# Reading an antibody interface on a DUF4890 protein

The target is a DUF4890 domain-containing protein from Sphingobacteriaceae. The site combines a lysine-rich loop with a helical surface bearing basic and aromatic side chains.

Target sequence: MKRSFFLAGLLFMLSITMVSAQQKKAVFLHKQETMDAIGLDPEQQTKITALTKKSFADINKIRKDTELSDSEKKSKISKVYKKRQQDYEATLTADQLKKYNELKEAAKNQ

Starting antibody Fv: VH: QVQLQQPGAELVQPGTSVRLSCKASGYTFTDHDMHWVKQRPGQGLEWIGEIDPGDDDTNYNEKFKTKATLTVDKSSSTAYMQLSSLTSEDSAVYYCTRWEDDTPSYIYWGQGTLVTVSA VL: DIQMTQSPASLSASVGETVTITCRASGNILNELAWYQQKQGKSPQLLVYNAAYLADGVPSRFSGSESGTQYSLKINSLQPEDFGSYYCQHTLFSPFTFGSGTKLELK

Co-folded model of the target and the binder:
């Protein structure tokens, strides 16, 4: 019977997972994984979800509107995206906004 | 798990009509527009049109405006495309595909129905 | 209506090469452009949306980019499974037209 000396104690090994070539993906504030990573509270999540749903409804109506010219559609869609982005960022704290911007920057460099 | 089920093939005669089906499952049918795409053998993809299952609103590629009619049956979560006055130019694979609002694109596709218009 | 001019129509390449496929939109599409891969006998599969964003599960050797109304799909270090047909599509408003396609073949 072999006697082995074991180092007694609680060892927590940092799991070093090499995430080598990360896939380039969009960072969408309305996705649950992004909300979790930024630490949005339930009220913020509800507001982001509602802003997102409204923007999709507005954009889809514009895409389908046969009485709008191509130029009018482009202008209106651009305004919806700009307004949504402003309202998203107004929902975030300064620290949350900083983290959101860091996530977006990291995704661009992949 | 989102699925769009289409019959594999339809053999039809010139001058007749056919109605192609696309049964959706795994999501709320009225939450997403349904689009239809044509592909002739060895050829590219052509956008046919779209339907909003919530209010039956449709838009068509002008090329297909008198050829295709899009409808839905909300109770069975099924989209339909009727092709009228069939000719050999209508022999193709026809896909249904779900529109994705947040990533403007098609992620989920039916397997396609091969329509063969026999001489 | 926005037309998509895709080139080249066909392309031969070897495993390990890097290739680029292009689409030009006839007007400004606000980078609302998707790229699809279609293997013979299969439904198309999304690779890229909004010009540059990879769909879930797409390998990082694929990338999309834009300059004005010109859009590019680049495939670094081709793998055997990358051979097939590629299509762009603008996704801004109806009609949502496709490019004519590029057949990528093993040299």

Binder residues are marked HC (heavy chain) or LC (light chain), and unmarked residues belong to the target. Numbering runs sequentially along each chain. All structures and binding outcomes here are computed, not measured. Each mutant is compared with the working design, the best so far.

## Mutant 1

What happens when HC aspartate 102 goes to serine and HC proline 104 to aspartate?

Affinity is expected to fall sharply. HC Asp102, in CDR-H3, had paired with Lys31 and rested against His30 and Phe56, while HC Pro104 only grazed Arg63. Losing those contacts or the proline's rigidity may be responsible, but no reliable pose emerges to tell.

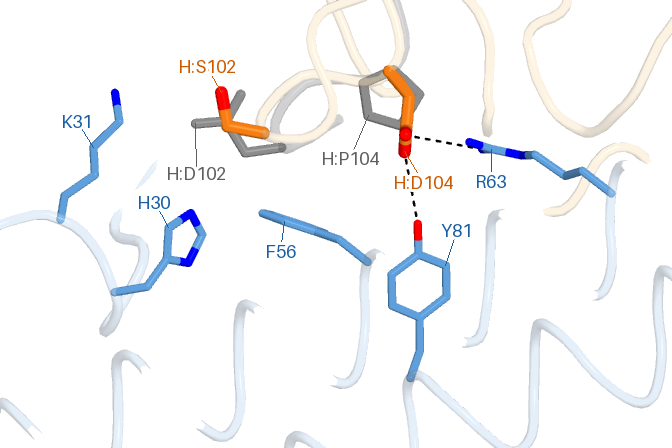
HC Ser102 and HC Asp104 near His30, Lys31, Phe56 and Arg63, with old side chains gray, new ones orange and target residues blue. Here and below, any dashes link polar atoms that lie close in one sampled model; the text goes by what most predictions agree on, which may be fewer bonds.

## Mutant 2

How does swapping HC aspartate 57 to glutamate, LC tyrosine 53 to arginine and LC phenylalanine 93 to aspartate play out?

A large drop in affinity is predicted. HC Asp57 hardly reached Lys64, but LC Tyr53 lay against Lys25 and Ala26, and LC Phe93 against Arg63, Asp70, Lys73 and Lys74. Replacing both rings with charges plausibly costs packing, though the new pose is uncertain.

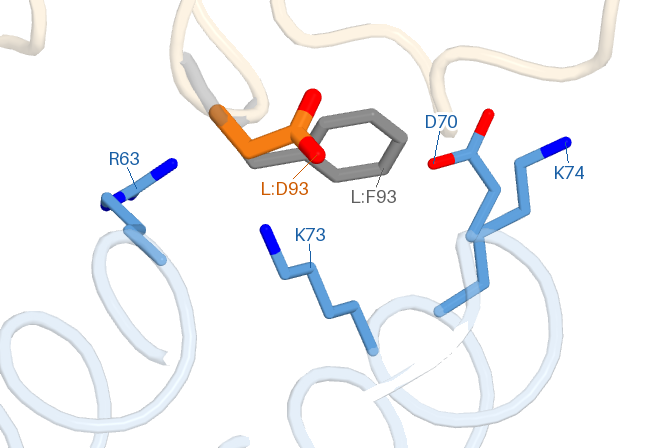
The LC Asp93 swap, laid onto the earlier pose, beside Arg63, Asp70, Lys73 and Lys74.

## Mutant 3

What about LC asparagine 28 to glutamine with LC phenylalanine 93 to tyrosine?

Expected affinity hardly moves. LC Gln28, in CDR-L1, preserves a backbone hydrogen bond with Lys74 and adds packing there. LC Tyr93 keeps a ring in place, trading Lys74 contact for a hydrogen bond to Asp70.

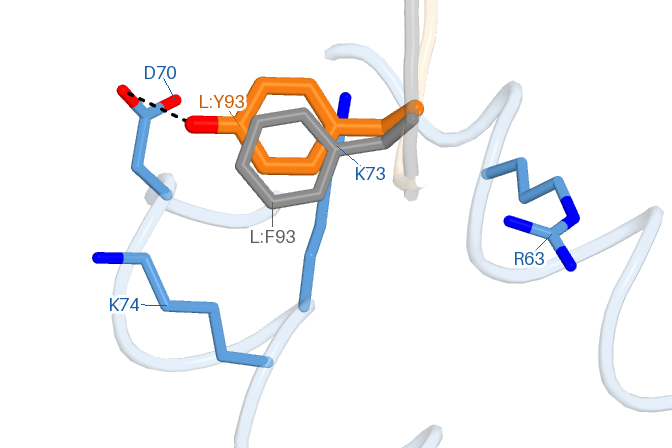
The LC Tyr93 swap among Arg63, Asp70, Lys73 and Lys74.

## Mutant 4

What follows from HC aspartate 102 to asparagine, LC alanine 52 to glycine and LC aspartate 56 to tyrosine?

These swaps are expected to leave affinity about level. HC Asn102 loses His30 and the Lys31 salt bridge but stays on Phe56, suggesting that the charge is dispensable here. Both LC positions are peripheral before and after.

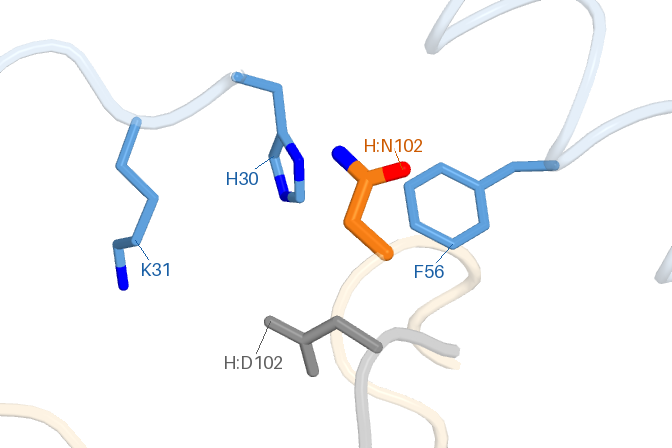
The HC Asn102 swap with His30, Lys31 and Phe56.

## Mutant 5

Where do LC leucine 54 to tyrosine and LC threonine 91 to proline lead?

The prediction is essentially unchanged affinity. LC Tyr54 packs against Gln23 and Lys24 but gives up a backbone hydrogen bond with Lys24, and LC Pro91 loses one with Arg63. New bonds to Gln23 from the backbone of LC Pro59 and LC Phe62 may compensate.

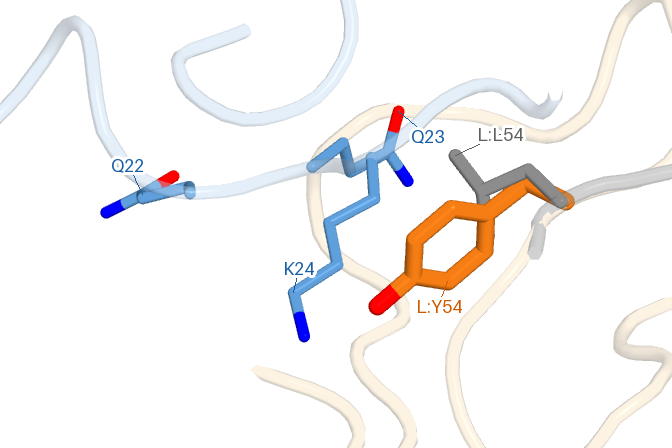
The LC Tyr54 swap beside Gln22, Gln23 and Lys24.

## Mutant 6

What is the effect of HC aspartate 101 to tyrosine plus LC glutamate 32 to glutamine?

Little change in affinity is expected. HC Tyr101 stays against Phe56 and replaces a hydrogen bond to Asn60 with packing. LC Gln32 forfeits the Arg63 salt bridge, perhaps offset by a new one between HC Asp57 and Lys64.

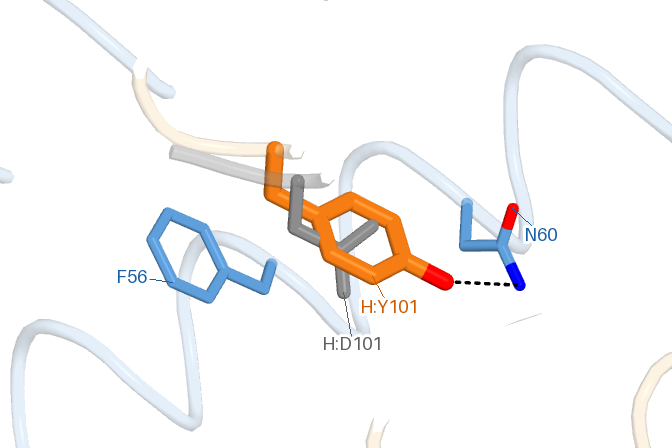
The HC Tyr101 swap near Phe56 and Asn60.

## Mutant 7

How do LC leucine 92 to methionine and LC phenylalanine 93 to leucine fare?

They are expected to reduce affinity severely. Both original CDR-L3 residues contacted Arg63 and Lys74, and the mutant has no dependable pose. Since tyrosine was tolerated at LC 93, a flat ring may matter more than hydrophobicity alone, although the methionine could share the blame.

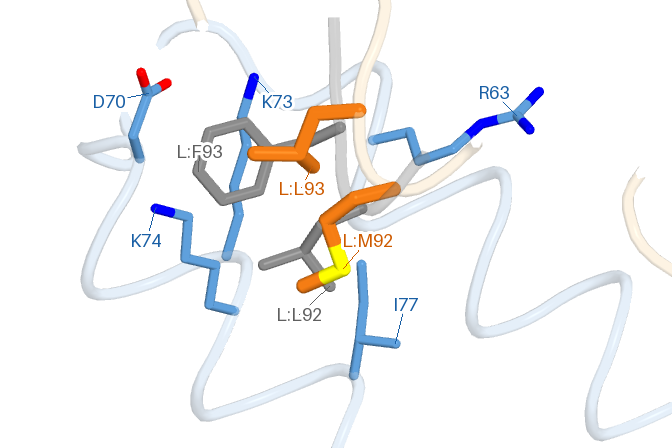
LC Met92 and LC Leu93 with Arg63, Asp70, Lys73, Lys74 and Ile77.

## Mutant 8

What comes of LC alanine 52 to lysine, LC tyrosine 53 to phenylalanine and LC leucine 54 to glutamate?

This trio is expected to enhance affinity and becomes the working design. In CDR-L2, LC Phe53 extends its packing from Lys25 and Ala26 to Lys24. LC Glu54 retains the Gln23 contact and the backbone bond with Lys24, and its charge may suit this basic loop. LC Lys52 brings a like charge near Lys24, an unlikely source of the gain.

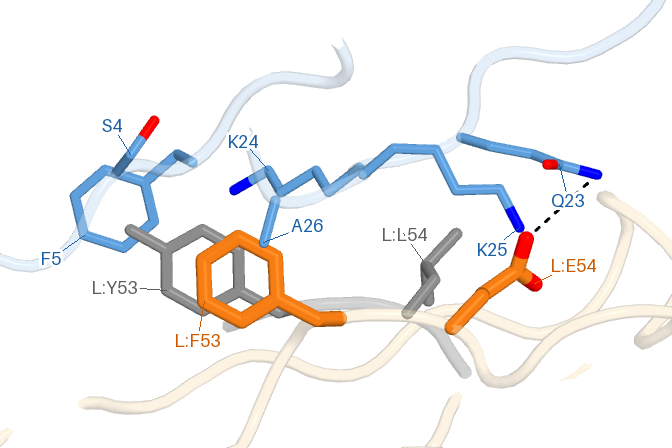
LC Phe53 and LC Glu54 along Gln23, Lys24, Lys25 and Ala26.

## Mutant 9

What results from HC threonine 103 to isoleucine with LC phenylalanine 96 to leucine?

Predicted affinity rises, and both swaps are carried forward. HC Ile103 meets Phe28 as threonine did, with a more hydrophobic surface. The smaller LC Leu96 withdraws from Arg63, which drops its bonds to LC Glu32, LC Thr91 and LC Leu92 and forms salt bridges with HC Asp33 and HC Glu50. The freed space may permit this exchange, but neither swap is tested alone.

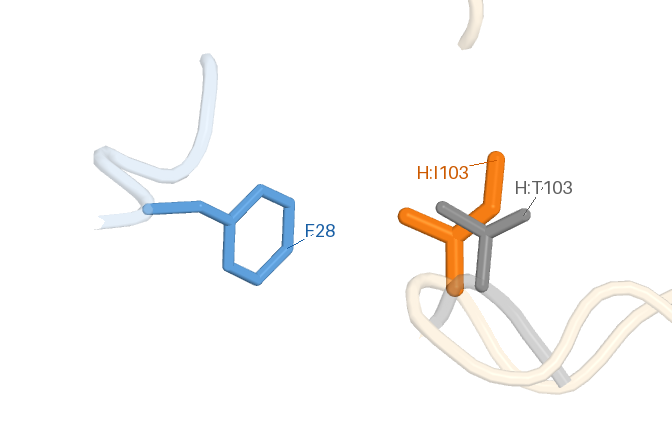
The HC Ile103 swap beside Phe28.

## Mutant 10

Now what if HC aspartate 101 goes to phenylalanine and HC aspartate 102 to serine?

The pair is expected to reduce affinity greatly. HC Phe101 packs against Phe56 and Asn60 without the hydrogen bond, much as the tolerated tyrosine did. Suspicion therefore falls on HC Ser102, which loses His30 and Lys31. Asparagine lost those too, so serine's smaller size or the removal of both acids may matter.

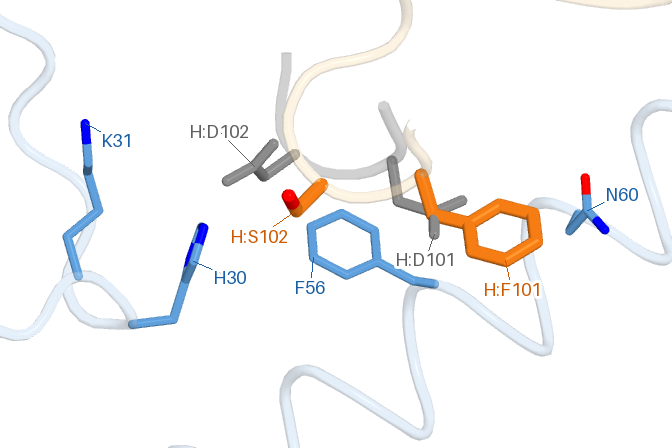
HC Phe101 and HC Ser102 with His30, Lys31, Phe56 and Asn60.

## Mutant 11

What does returning LC phenylalanine 53 to tyrosine and LC glutamate 54 to leucine do?

Lower affinity is expected. LC Tyr53 slides from Lys24 and Lys25 toward Phe28, while LC Leu54 loses hydrogen bonds with Gln23 and Lys24. The distant HC Asp102–Lys31 bridge also breaks. LC Lys52 remains, so the comparison supports the phenylalanine and glutamate as a pair.

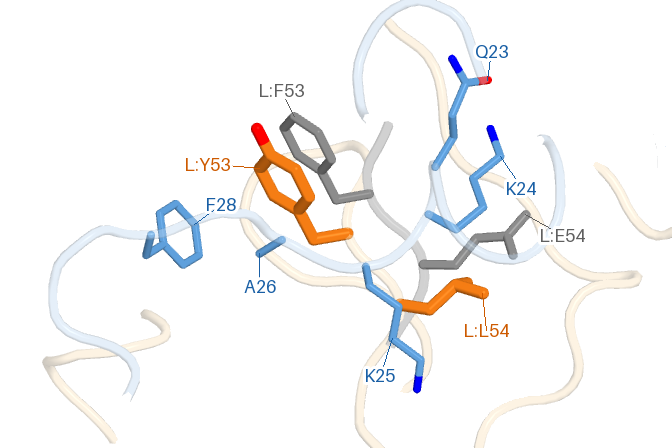
LC Tyr53 and LC Leu54 beside the stretch from Gln23 to Phe28.

## Mutant 12

What happens with LC tyrosine 49 to glutamate, LC leucine 92 to phenylalanine and LC leucine 96 to tyrosine?

Modelled affinity drops steeply. Framework residue LC 49 loses Ala26 and Phe28, although LC Phe92 adds Arg63 and Lys74 to its Ile77 contact. LC Tyr96 presses against Arg63, which abandons HC Asp33, HC Glu50 and HC Trp99 and rejoins LC Glu32. A ring at LC 96 may obstruct the heavy-chain pairing.

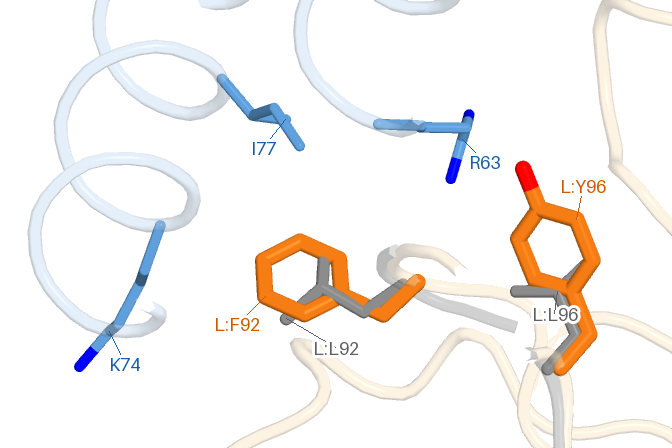
LC Phe92 and LC Tyr96 with Arg63, Lys74 and Ile77.

## Mutant 13

How about HC aspartate 101 to glutamate and HC aspartate 102 to phenylalanine?

A major loss of affinity is expected. HC Glu101 only brushes Phe56 and Asn60, and HC Phe102 keeps Phe56 but loses His30 and Lys31. The whole pose shifts, suggesting that these larger side chains fit poorly together.

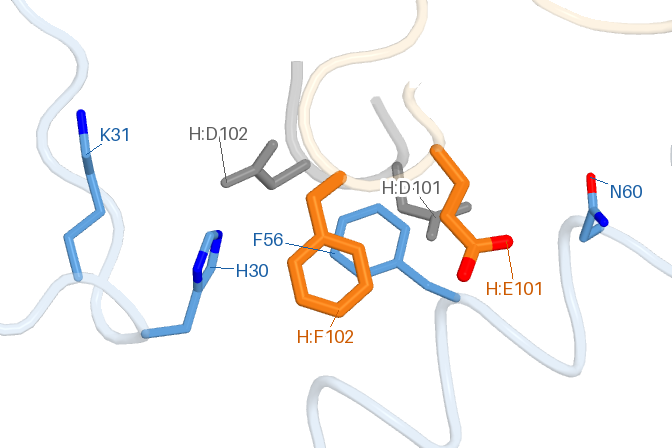
HC Glu101 and HC Phe102 near His30, Lys31, Phe56 and Asn60.

## Mutant 14

What follows from HC aspartate 102 to serine, LC phenylalanine 93 to tryptophan and LC leucine 96 to aspartate?

The combination is expected to reduce affinity substantially. HC Ser102 loses Lys31 and scarcely reaches His30 or Phe56, and neighboring HC Ile103 leaves Phe28. LC Trp93 trades Arg63 for Lys74, while LC Asp96, like leucine, only skims Arg63. The serine is again a suspect, though never isolated.

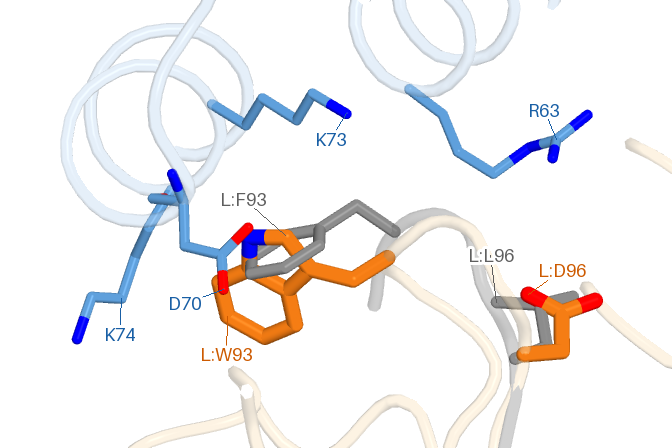
LC Trp93 and LC Asp96 with Arg63, Asp70, Lys73 and Lys74.

## Mutant 15

What is the effect of LC leucine 30 to methionine and LC glutamate 32 to lysine?

These swaps are expected to enhance affinity and are kept. LC Met30 maintains Lys74 contact and reaches Ser78. LC Glu32, no longer paired with Arg63, only grazed Tyr81, whereas the longer LC Lys32 packs against it. Broader coverage of this helix may explain the gain.

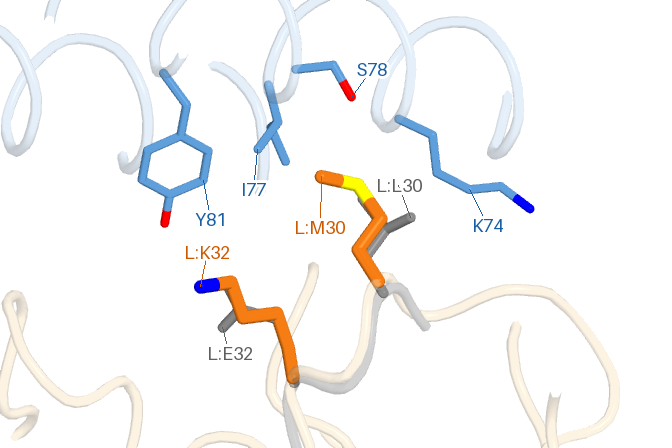
LC Met30 and LC Lys32 along Lys74, Ile77, Ser78 and Tyr81.

## What this target wants

The best design combines the swaps of mutants 8, 9 and 15, with a confidently modelled interface and far higher predicted affinity than the start.

Final sequence: VH: QVQLQQPGAELVQPGTSVRLSCKASGYTFTDHDMHWVKQRPGQGLEWIGEIDPGDDDTNYNEKFKTKATLTVDKSSSTAYMQLSSLTSEDSAVYYCTRWEDDIPSYIYWGQGTLVTVSA VL: DIQMTQSPASLSASVGETVTITCRASGNIMNKLAWYQQKQGKSPQLLVYNAKFEADGVPSRFSGSESGTQYSLKINSLQPEDFGSYYCQHTLFSPLTFGSGTKLELK

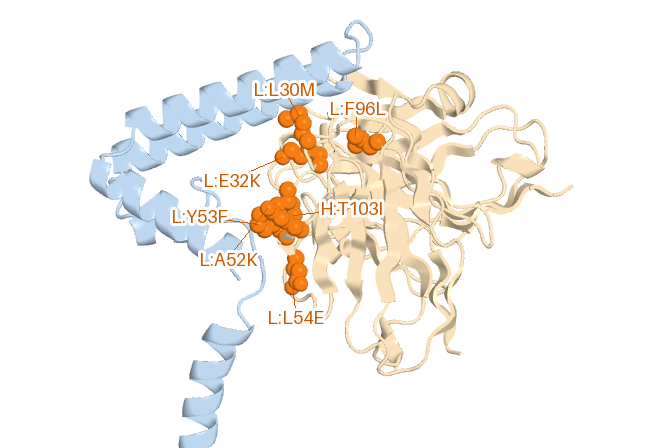
The final complex, with the target pale blue, the binder pale orange and changed side chains as orange spheres.

The predictions favor acids at HC 33 and HC 50 around Arg63 and Lys64, with leucine at LC 96 apparently leaving room. In CDR-H3, they favor aspartates at HC 101 and HC 102 facing Asn60, Phe56, His30 and Lys31, and isoleucine at HC 103 against Phe28. Tyrosine at HC 101 and asparagine at HC 102 each appear tolerable.

Along the target's loop, the preferred residues are LC Tyr49, LC Phe53 and LC Glu54. The helical surface suits phenylalanine or tyrosine at LC 93, leucine at LC 92, and the long side chains of LC Met30 and LC Lys32.

The models argue against serine or phenylalanine at HC 102, a ring at LC 96, and charges in place of the rings at LC 49, LC 53 and LC 93. Each warning comes from combined swaps, so individual blame remains uncertain.